How does a small helical protein grip a surface of strands and loops where oily side chains lie among charged and polar groups? Covering nonpolar surface is generally favorable, but any polar group that loses its water needs a new partner. That is the problem posed by the DUF4183 domain-containing protein from Bacillales, the target of this 88-residue minibinder.

Target sequence: MLSSPLLLAPTPPTSEIRIVPPRAVTIQEYYTESDGRKKIFTEKDGVAGYGEQKIVDPSEVSYTNLFINGVLQLRTHYEIQQGKLILNTVDAPLRGAPIILQMIKF

Starting binder sequence: QDYSFDIIEVFFQKNMRPARFMLDIIKKGGGNDDNRKNFLQFADVIEEQLDSISAAASSNGNREILRLLEKFRQQVREFKIEFIKLRN

Predicted structure:
């Protein structure tokens, strides 16, 4: 990853936020809800009606954002393979936690 | 600095969908203190981003972008109203 688009991601509130939208961007999204046990999520775990229920090949993505219960995760805390999201956290997210993966290409 | 209408639209759409999903989980009874706190923090960050881009668009006199930003601001406002009703 040559750079992080931190200016585009939700971050803790600060007194100064610099927002520079990208010139062109394609966003695909995968939405799921934690069952309190899983750390590996597949396309079958995607919630219908939200996003595309697909997890694309990392080679097709410029960068990703992963939100667990609204908190942006460090890239070292998860892995992505085609059709699969793998969390490297110690514990699984609490049951009911929203899990949102954004796969961004520019 | 001029912003592309389409890029701004995509940028804020990527924030609205997560916010909608978080709120829907709270609505289904998944609302613990962390879920509710994190939703409000997320919504507040979106509003800060809207304020920043609105200030730039106002300086440039870009009325089309200002109308687009007001559409998204209204969506966040509606989400917050819905959130408050869930606490009743």
């Amino acid at each position: 990853m040559l750079s992080s688009p931190l200016l585009l991601a939700p971050t803790p509130p600060t007194s100064e936020i610099r927002i520079v939208p990208p010139r062109a961007v394609t966003i695909q999204e995968y939405y799921t809800e934690s069952d309190g046990r899983k750390k590996i999520f597949t396309e079958k775990d995607g919630v219908a009606g939200y996003g595309e229920q697909k997890i694309v090949d990392p080679s097709e993505v410029s960068y990703t954002n992963l939100f667990i219960n609204g908190v942006l995760q460090l890239r070292t805390h998860y892995e992505i393979q085609q059709g699969k999201l793998i969390l490297n956290t110690v514990d699984a997210p609490l049951r009911g936690a929203p899990i949102i993966l954004q796969m961004i290409k520019f | 600095q001029d912003y592309s209408f389409d890029i701004i639209e995509v940028f804020f759409q990527k924030n609205m969908r997560p916010a909608r999903f978080m709120l829907d989980i709270i609505k289904k009874g998944g609302g613990n203190d962390d879920n509710r706190k994190n939703f409000l923090q997320f919504a507040d960050v979106i509003e800060e981003q809207l304020d920043s881009i609105s200030a730039a668009a106002s300086s440039n006199g870009n009325r089309e972008i200002l109308r687009l930003l007001e559409k998204f601001r209204q969506q966040v406002r509606e989400f917050k109203i819905e959130f408050i009703k869930l606490r009743n």

All structures and changes in binding described here are computed, not measured. Each trial makes one or two substitutions in the running best, which at first is the starting binder.

Does changing Pro18 to Glu and Glu48 to Gln improve predicted binding, or is it a liability? It's a liability. Binder Pro18, in the first helix, rests on target Ile100, while Glu48 in the second helix has no lasting target contact. The variant cannot be placed on the target with confidence. A charge beside nonpolar Ile100 is a plausible cause, though neither substitution is tested alone.

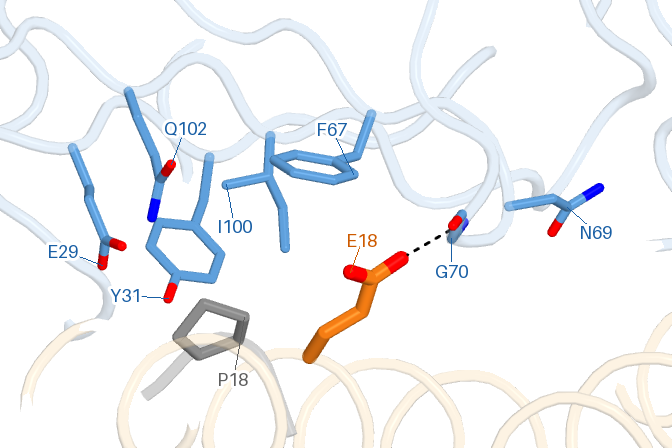
Pro18 to Glu, with the old side chain gray, the new one orange, and target residues including Phe67 and Ile100 blue. These views use one predicted model apiece and draw its polar contacts as dashes; some don't hold up in repeat predictions, and the text doesn't count them.

Can the variant with Tyr3 to Ile and Phe42 to Ile out-bind the running best? No, it is predicted to fall short. Binder Tyr3 lies against target Pro21, and binder Phe42, in the second helix, against target Phe67. With both rings gone, no reliable pose emerges. The smaller isoleucine may fail to reach one partner or both.

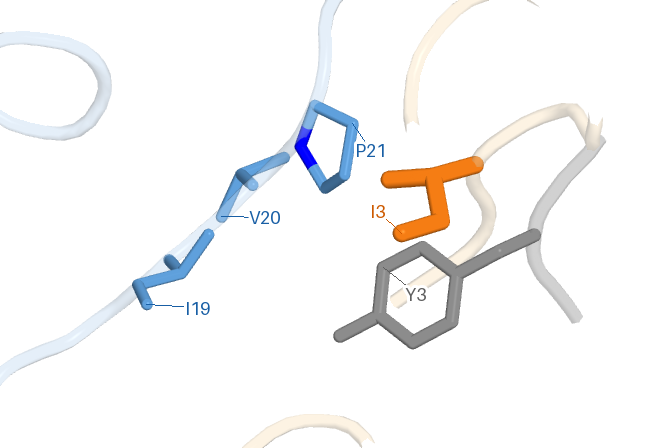
Tyr3 to Ile, overlaid on the earlier pose, with target Ile19, Val20 and Pro21.

Is changing Arg17 to Pro and Asn38 to Phe bad news for binding? Yes, the prediction is bad news. Binder Arg17 forms a salt bridge with target Glu29, and binder Asn38 hydrogen-bonds to the backbone of target Asn69. The variant's placement is uncertain, but neither new side chain can supply those bonds, and proline may also disrupt the first helix.

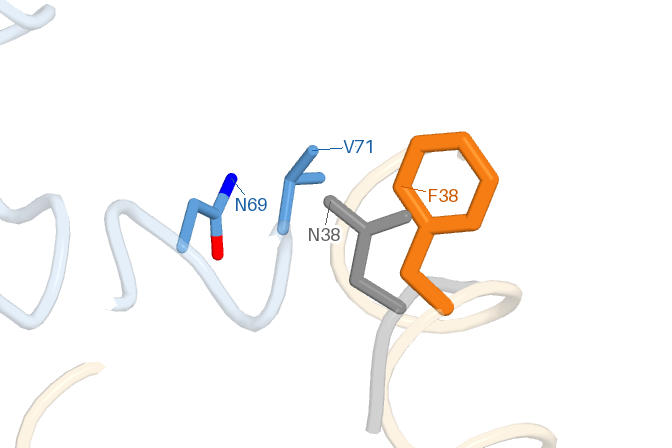
Asn38 to Phe, overlaid on the earlier pose, with target Asn69 and Val71.

Does Gly29 to Arg improve binding, or is it a liability? Neither; it's predicted to be about neutral, so it is not kept. This binder loop glycine has no regular partner. In a shifted pose, arginine packs against target Glu33 and forms a salt bridge with it, but also approaches target Arg95. Attraction and repulsion may roughly cancel.

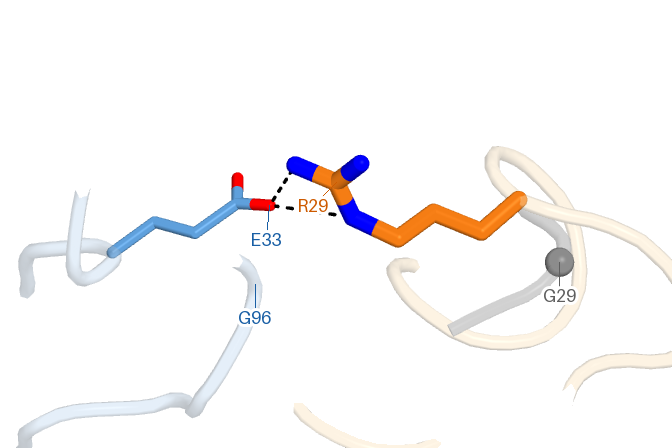
Gly29 to Arg, with target Glu33 and Gly96.

Can the variant with Ile7 to Thr and Phe21 to Tyr out-bind the running best? No, its computed binding falls short. Binder Ile7 makes no consistent target contact, but Phe21 nestles among target Tyr31, Thr32, Val47, Tyr50, Pro98 and Ile100. The variant has no dependable pose. That largely nonpolar patch may accommodate a hydroxyl poorly, although threonine could also weaken the helix.

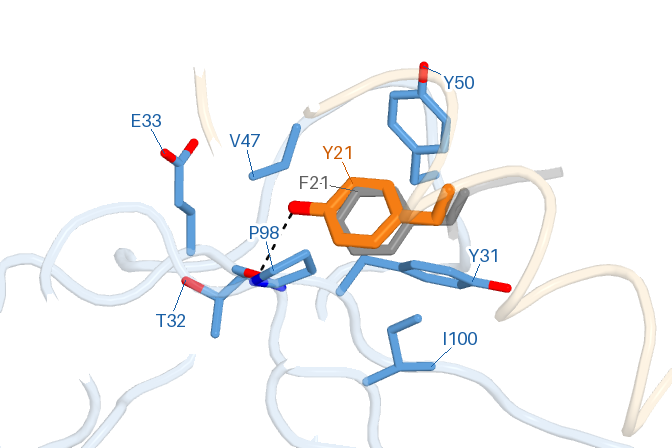
Phe21 to Tyr, with target residues including Tyr31, Val47, Tyr50 and Pro98.

Would changing Lys14 to Arg and Phe21 to Ile be bad news for binding? Yes, it's predicted to be. Binder Lys14, in the first helix, touches target Leu8 and Ile27, hydrogen-bonds to the Leu8 backbone, and bonds through its own backbone to target Gln102. The new contacts cannot be established. Isoleucine probably fills the Phe21 site less well than a flat ring, but the arginine may share the blame.

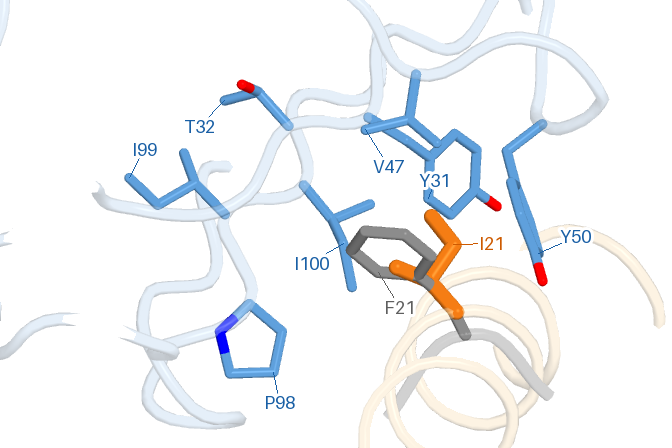
Phe21 to Ile, overlaid on the earlier pose, with target residues including Tyr31, Tyr50 and Ile100.

Does changing Arg17 to Lys and Met22 to Phe improve binding, or is it a liability? It's a predicted liability. Binder Met22 fits against target Gly70 and Pro98, where a rigid ring might crowd. Lysine keeps the charge at position 17 but may reach target Glu29 less well. No trustworthy pose is available to distinguish these explanations.

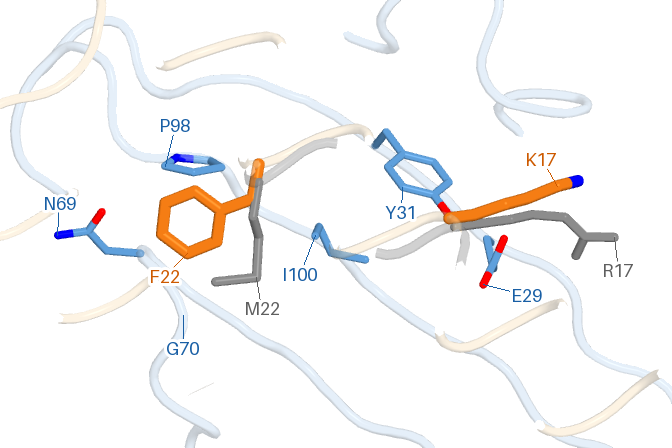
Met22 to Phe and Arg17 to Lys, with target residues including Glu29, Gly70 and Pro98.

Can the Asn15 to Gln variant out-bind the running best? Yes, it is predicted to, and it becomes the running best. In the binder's first helix, Asn15 only grazes target Pro10, and the longer glutamine only grazes target Gln102. The pose shifts, however: binder Asn35 gains a hydrogen bond to the backbone of target Gly96, while binder Lys14 leaves target Ile27. The benefit may come from this repositioning.

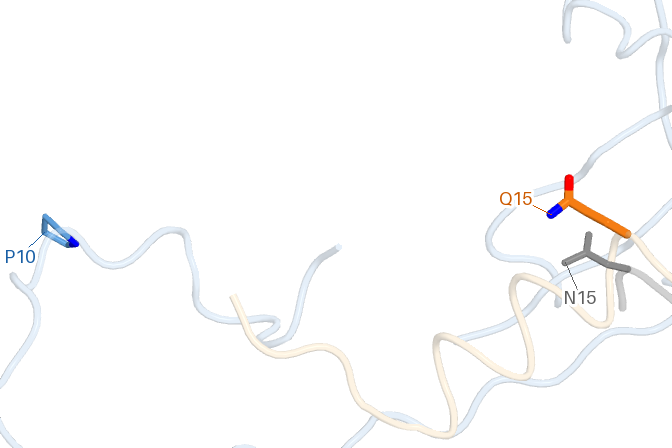
Asn15 to Gln, with target Pro10.

Is changing Asn32 to Ile and Phe42 to Leu bad news for binding? Yes, very bad news in the prediction. Binder Asn32, in a loop, merely brushes target Leu94, whereas binder Phe42 now lies against target Phe67 and Gly70. The variant finds no convincing placement. Both trials that remove this ring fare badly, suggesting that it matters, though each includes another substitution.

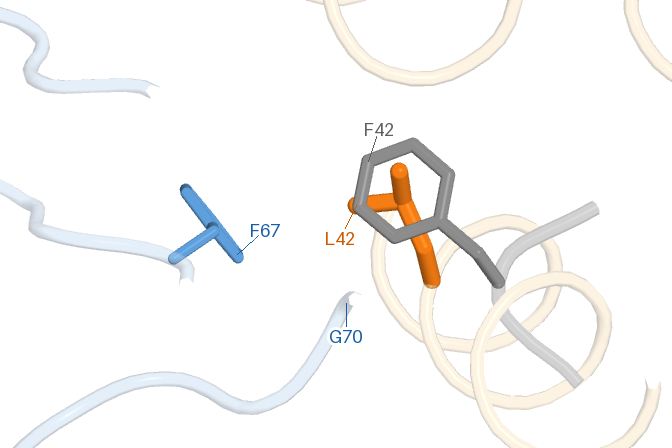
Phe42 to Leu, with target Phe67 and Gly70.

Does changing Tyr3 to Phe and Lys14 to Met improve binding, or is it a liability? It greatly improves predicted binding, and both substitutions are carried forward. In the running best, Tyr3 has no stable contact and Lys14 retains only its backbone bond to target Gln102. As the pose adjusts, binder Phe3 settles on target Pro21, and binder Met14 keeps the backbone bond while packing against target Ile27, Gln102 and Ile104. Shedding a hydroxyl and a charge plausibly suits these mostly nonpolar partners, but the credit cannot be divided.

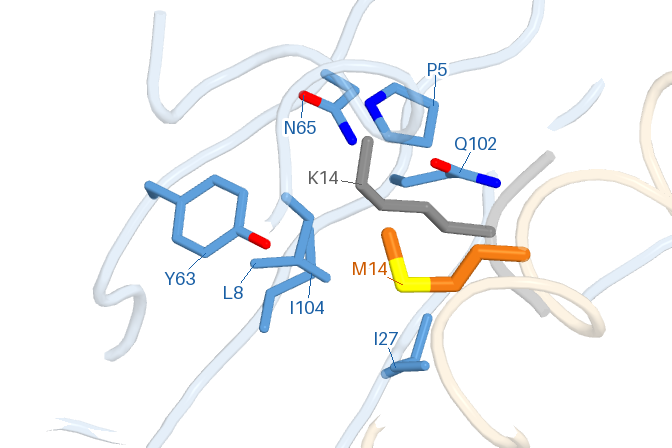
Lys14 to Met, with target residues including Ile27, Gln102 and Ile104.

Can the Gln15 to Ile variant out-bind the running best? No, it is predicted to fall far short. Binder Gln15 now just skims target Leu6, and isoleucine finds no steady partner. The binder moves, losing the bond from its Asn35 to the target Gly96 backbone and the contact of its Phe42 with target Gly70. Position 15 again seems to act indirectly, since its own contacts explain little.

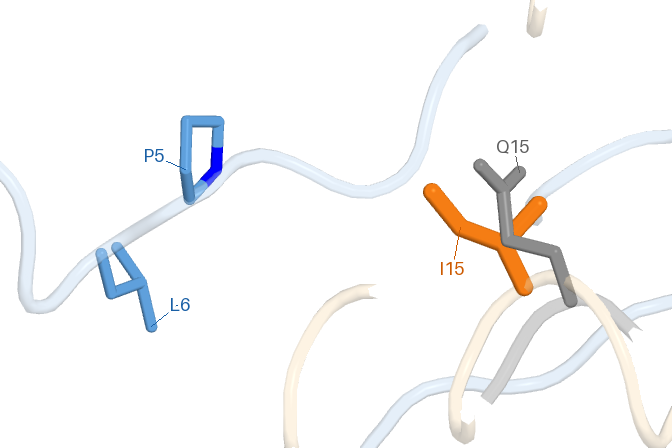
Gln15 to Ile, with target Pro5 and Leu6.

May I ask whether Arg17 to Ile is bad news for binding? Yes, predicted binding is far worse. Binder Arg17 both packs against target Glu29 and pairs with its charge. Isoleucine cannot form that salt bridge, a likely reason why no credible pose remains.

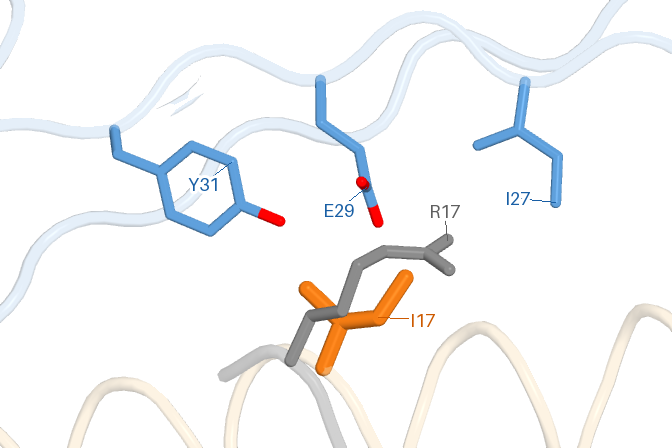
Arg17 to Ile, with target Ile27, Glu29 and Tyr31.

Does Arg17 to Ala improve binding, or is it a liability? It's a severe liability in the prediction, again without a reliable pose. Alanine is small and favors helices, so crowding or helix strain is unlikely to explain both this result and the isoleucine one. Losing the interaction with target Glu29 is the simpler inference.

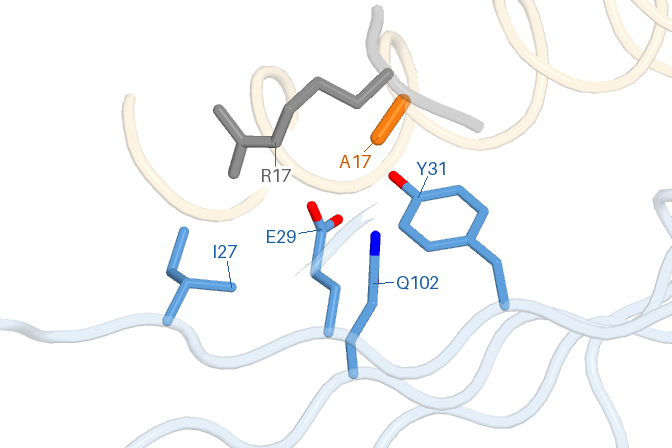
Arg17 to Ala, with target Ile27, Glu29, Tyr31 and Gln102.

Can the variant with Val10 to Glu and Phe79 to Leu out-bind the running best? Yes, by prediction it can, and both substitutions are kept. Binder Val10, in the first helix, scarcely reaches target Val25 and Ile27. After a shift in pose, glutamate packs against Ile27, perhaps through its methylene groups. Binder position 79, in the third helix, has no persistent target contact before or after. The contacts do not establish which substitution helps.

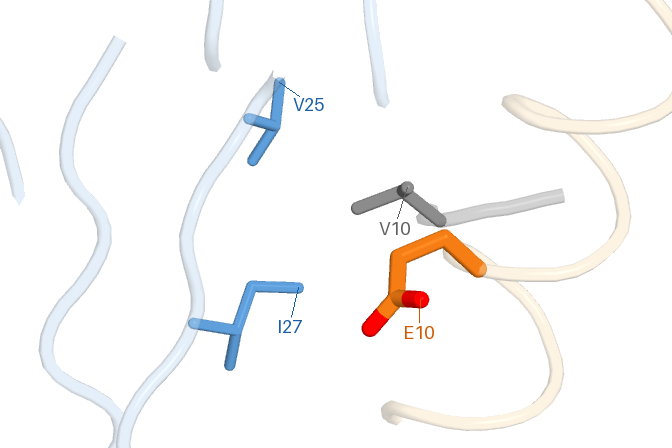
Val10 to Glu, with target Val25 and Ile27.

Is Asn35 to Tyr bad news for binding? Yes, it's predicted to be very bad news. Binder Asn35, in the second helix, hydrogen-bonds to target Asn69 and the Gly96 backbone. Tyrosine instead packs against target Asn69, Gly96 and Ala97 and bonds to the backbones of Arg95 and Ala97. The pose changes, and these new contacts apparently fail to replace the small amide's original bonds.

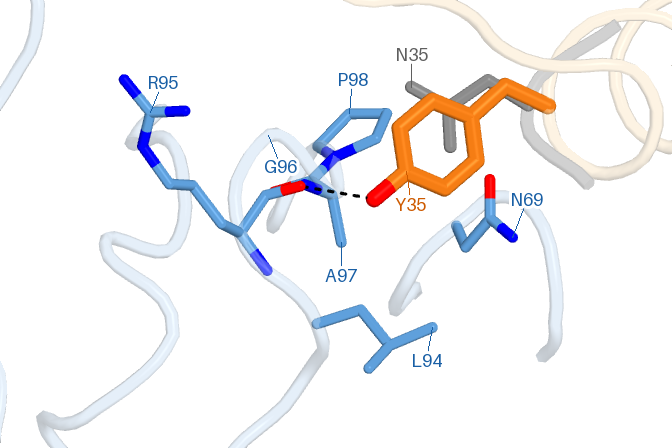
Asn35 to Tyr, with target residues including Asn69, Arg95, Gly96 and Ala97.

Does changing Met14 to Gln and Asn35 to His improve binding, or is it a liability? It's a large predicted liability. In an altered pose, binder Gln14 keeps the contact with target Ile27 and the backbone bond to Gln102, but loses Ile104. Binder His35 lies against target Asn69, Gly96 and Ala97 and bonds to the backbones of the latter two, yet, like tyrosine, lacks the hydrogen bond to Asn69. Either loss could contribute.

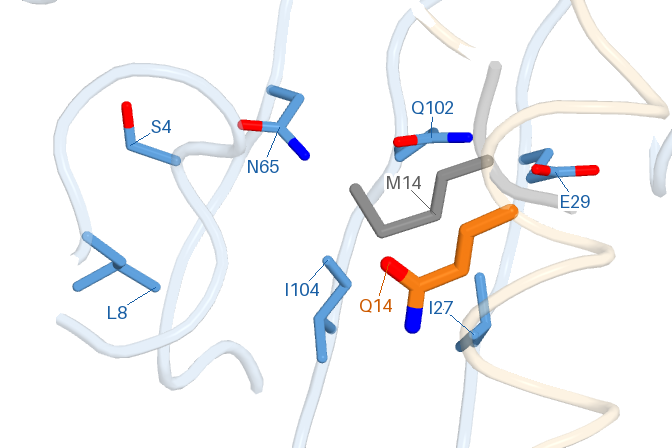
Met14 to Gln, with target residues including Ile27, Gln102 and Ile104.

The best design overall carries Tyr3 to Phe, Val10 to Glu, Lys14 to Met, Asn15 to Gln and Phe79 to Leu. It is predicted to bind far better than the start, with a confidently modelled interface.

Final binder sequence: QDFSFDIIEEFFQMQMRPARFMLDIIKKGGGNDDNRKNFLQFADVIEEQLDSISAAASSNGNREILRLLEKFRQQVRELKIEFIKLRN

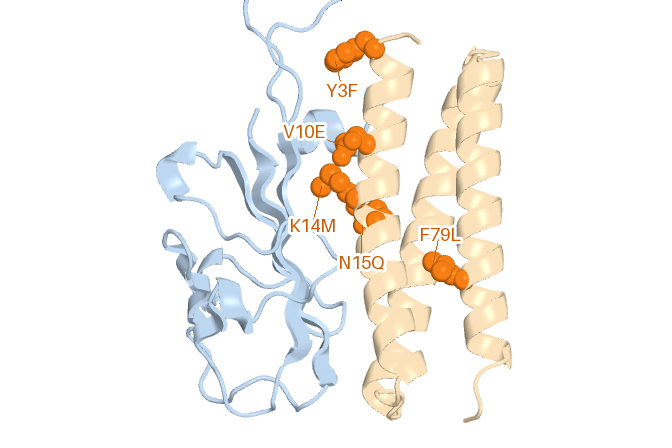
The final complex, with the target pale blue, the binder pale orange, and side chains that differ from the start as orange spheres.

Against this target, the predictions favor a first helix with a nonpolar face: binder Phe3 on target Pro21, Met14 on Ile27 and Ile104, Pro18 on Ile100, Met22 and Ile25 on Pro98, and Phe21 in the patch around Tyr31 and Tyr50. From the second helix, they favor aromatic Phe42 against target Phe67 and Gly70.

Around that core, they favor matched polar partners, most clearly binder Arg17 for target Glu29 and the small amide of binder Asn35 for target Asn69 and Gly96. Binder Asp24, Lys28 and Asn38 also bond to target Tyr50, Glu33 and Asn69, respectively, though none is tested alone. Glutamine is preferred at binder position 15 despite its faint contact, and glutamate is accommodated at 10.

The predictions argue most directly against removing the binder's Arg17, putting a bulky ring at 35, or placing isoleucine at 15. Paired substitutions also suggest avoiding a charge at 18, a ring at 22, a polar side chain at 14, and replacement of Phe21 or Phe42.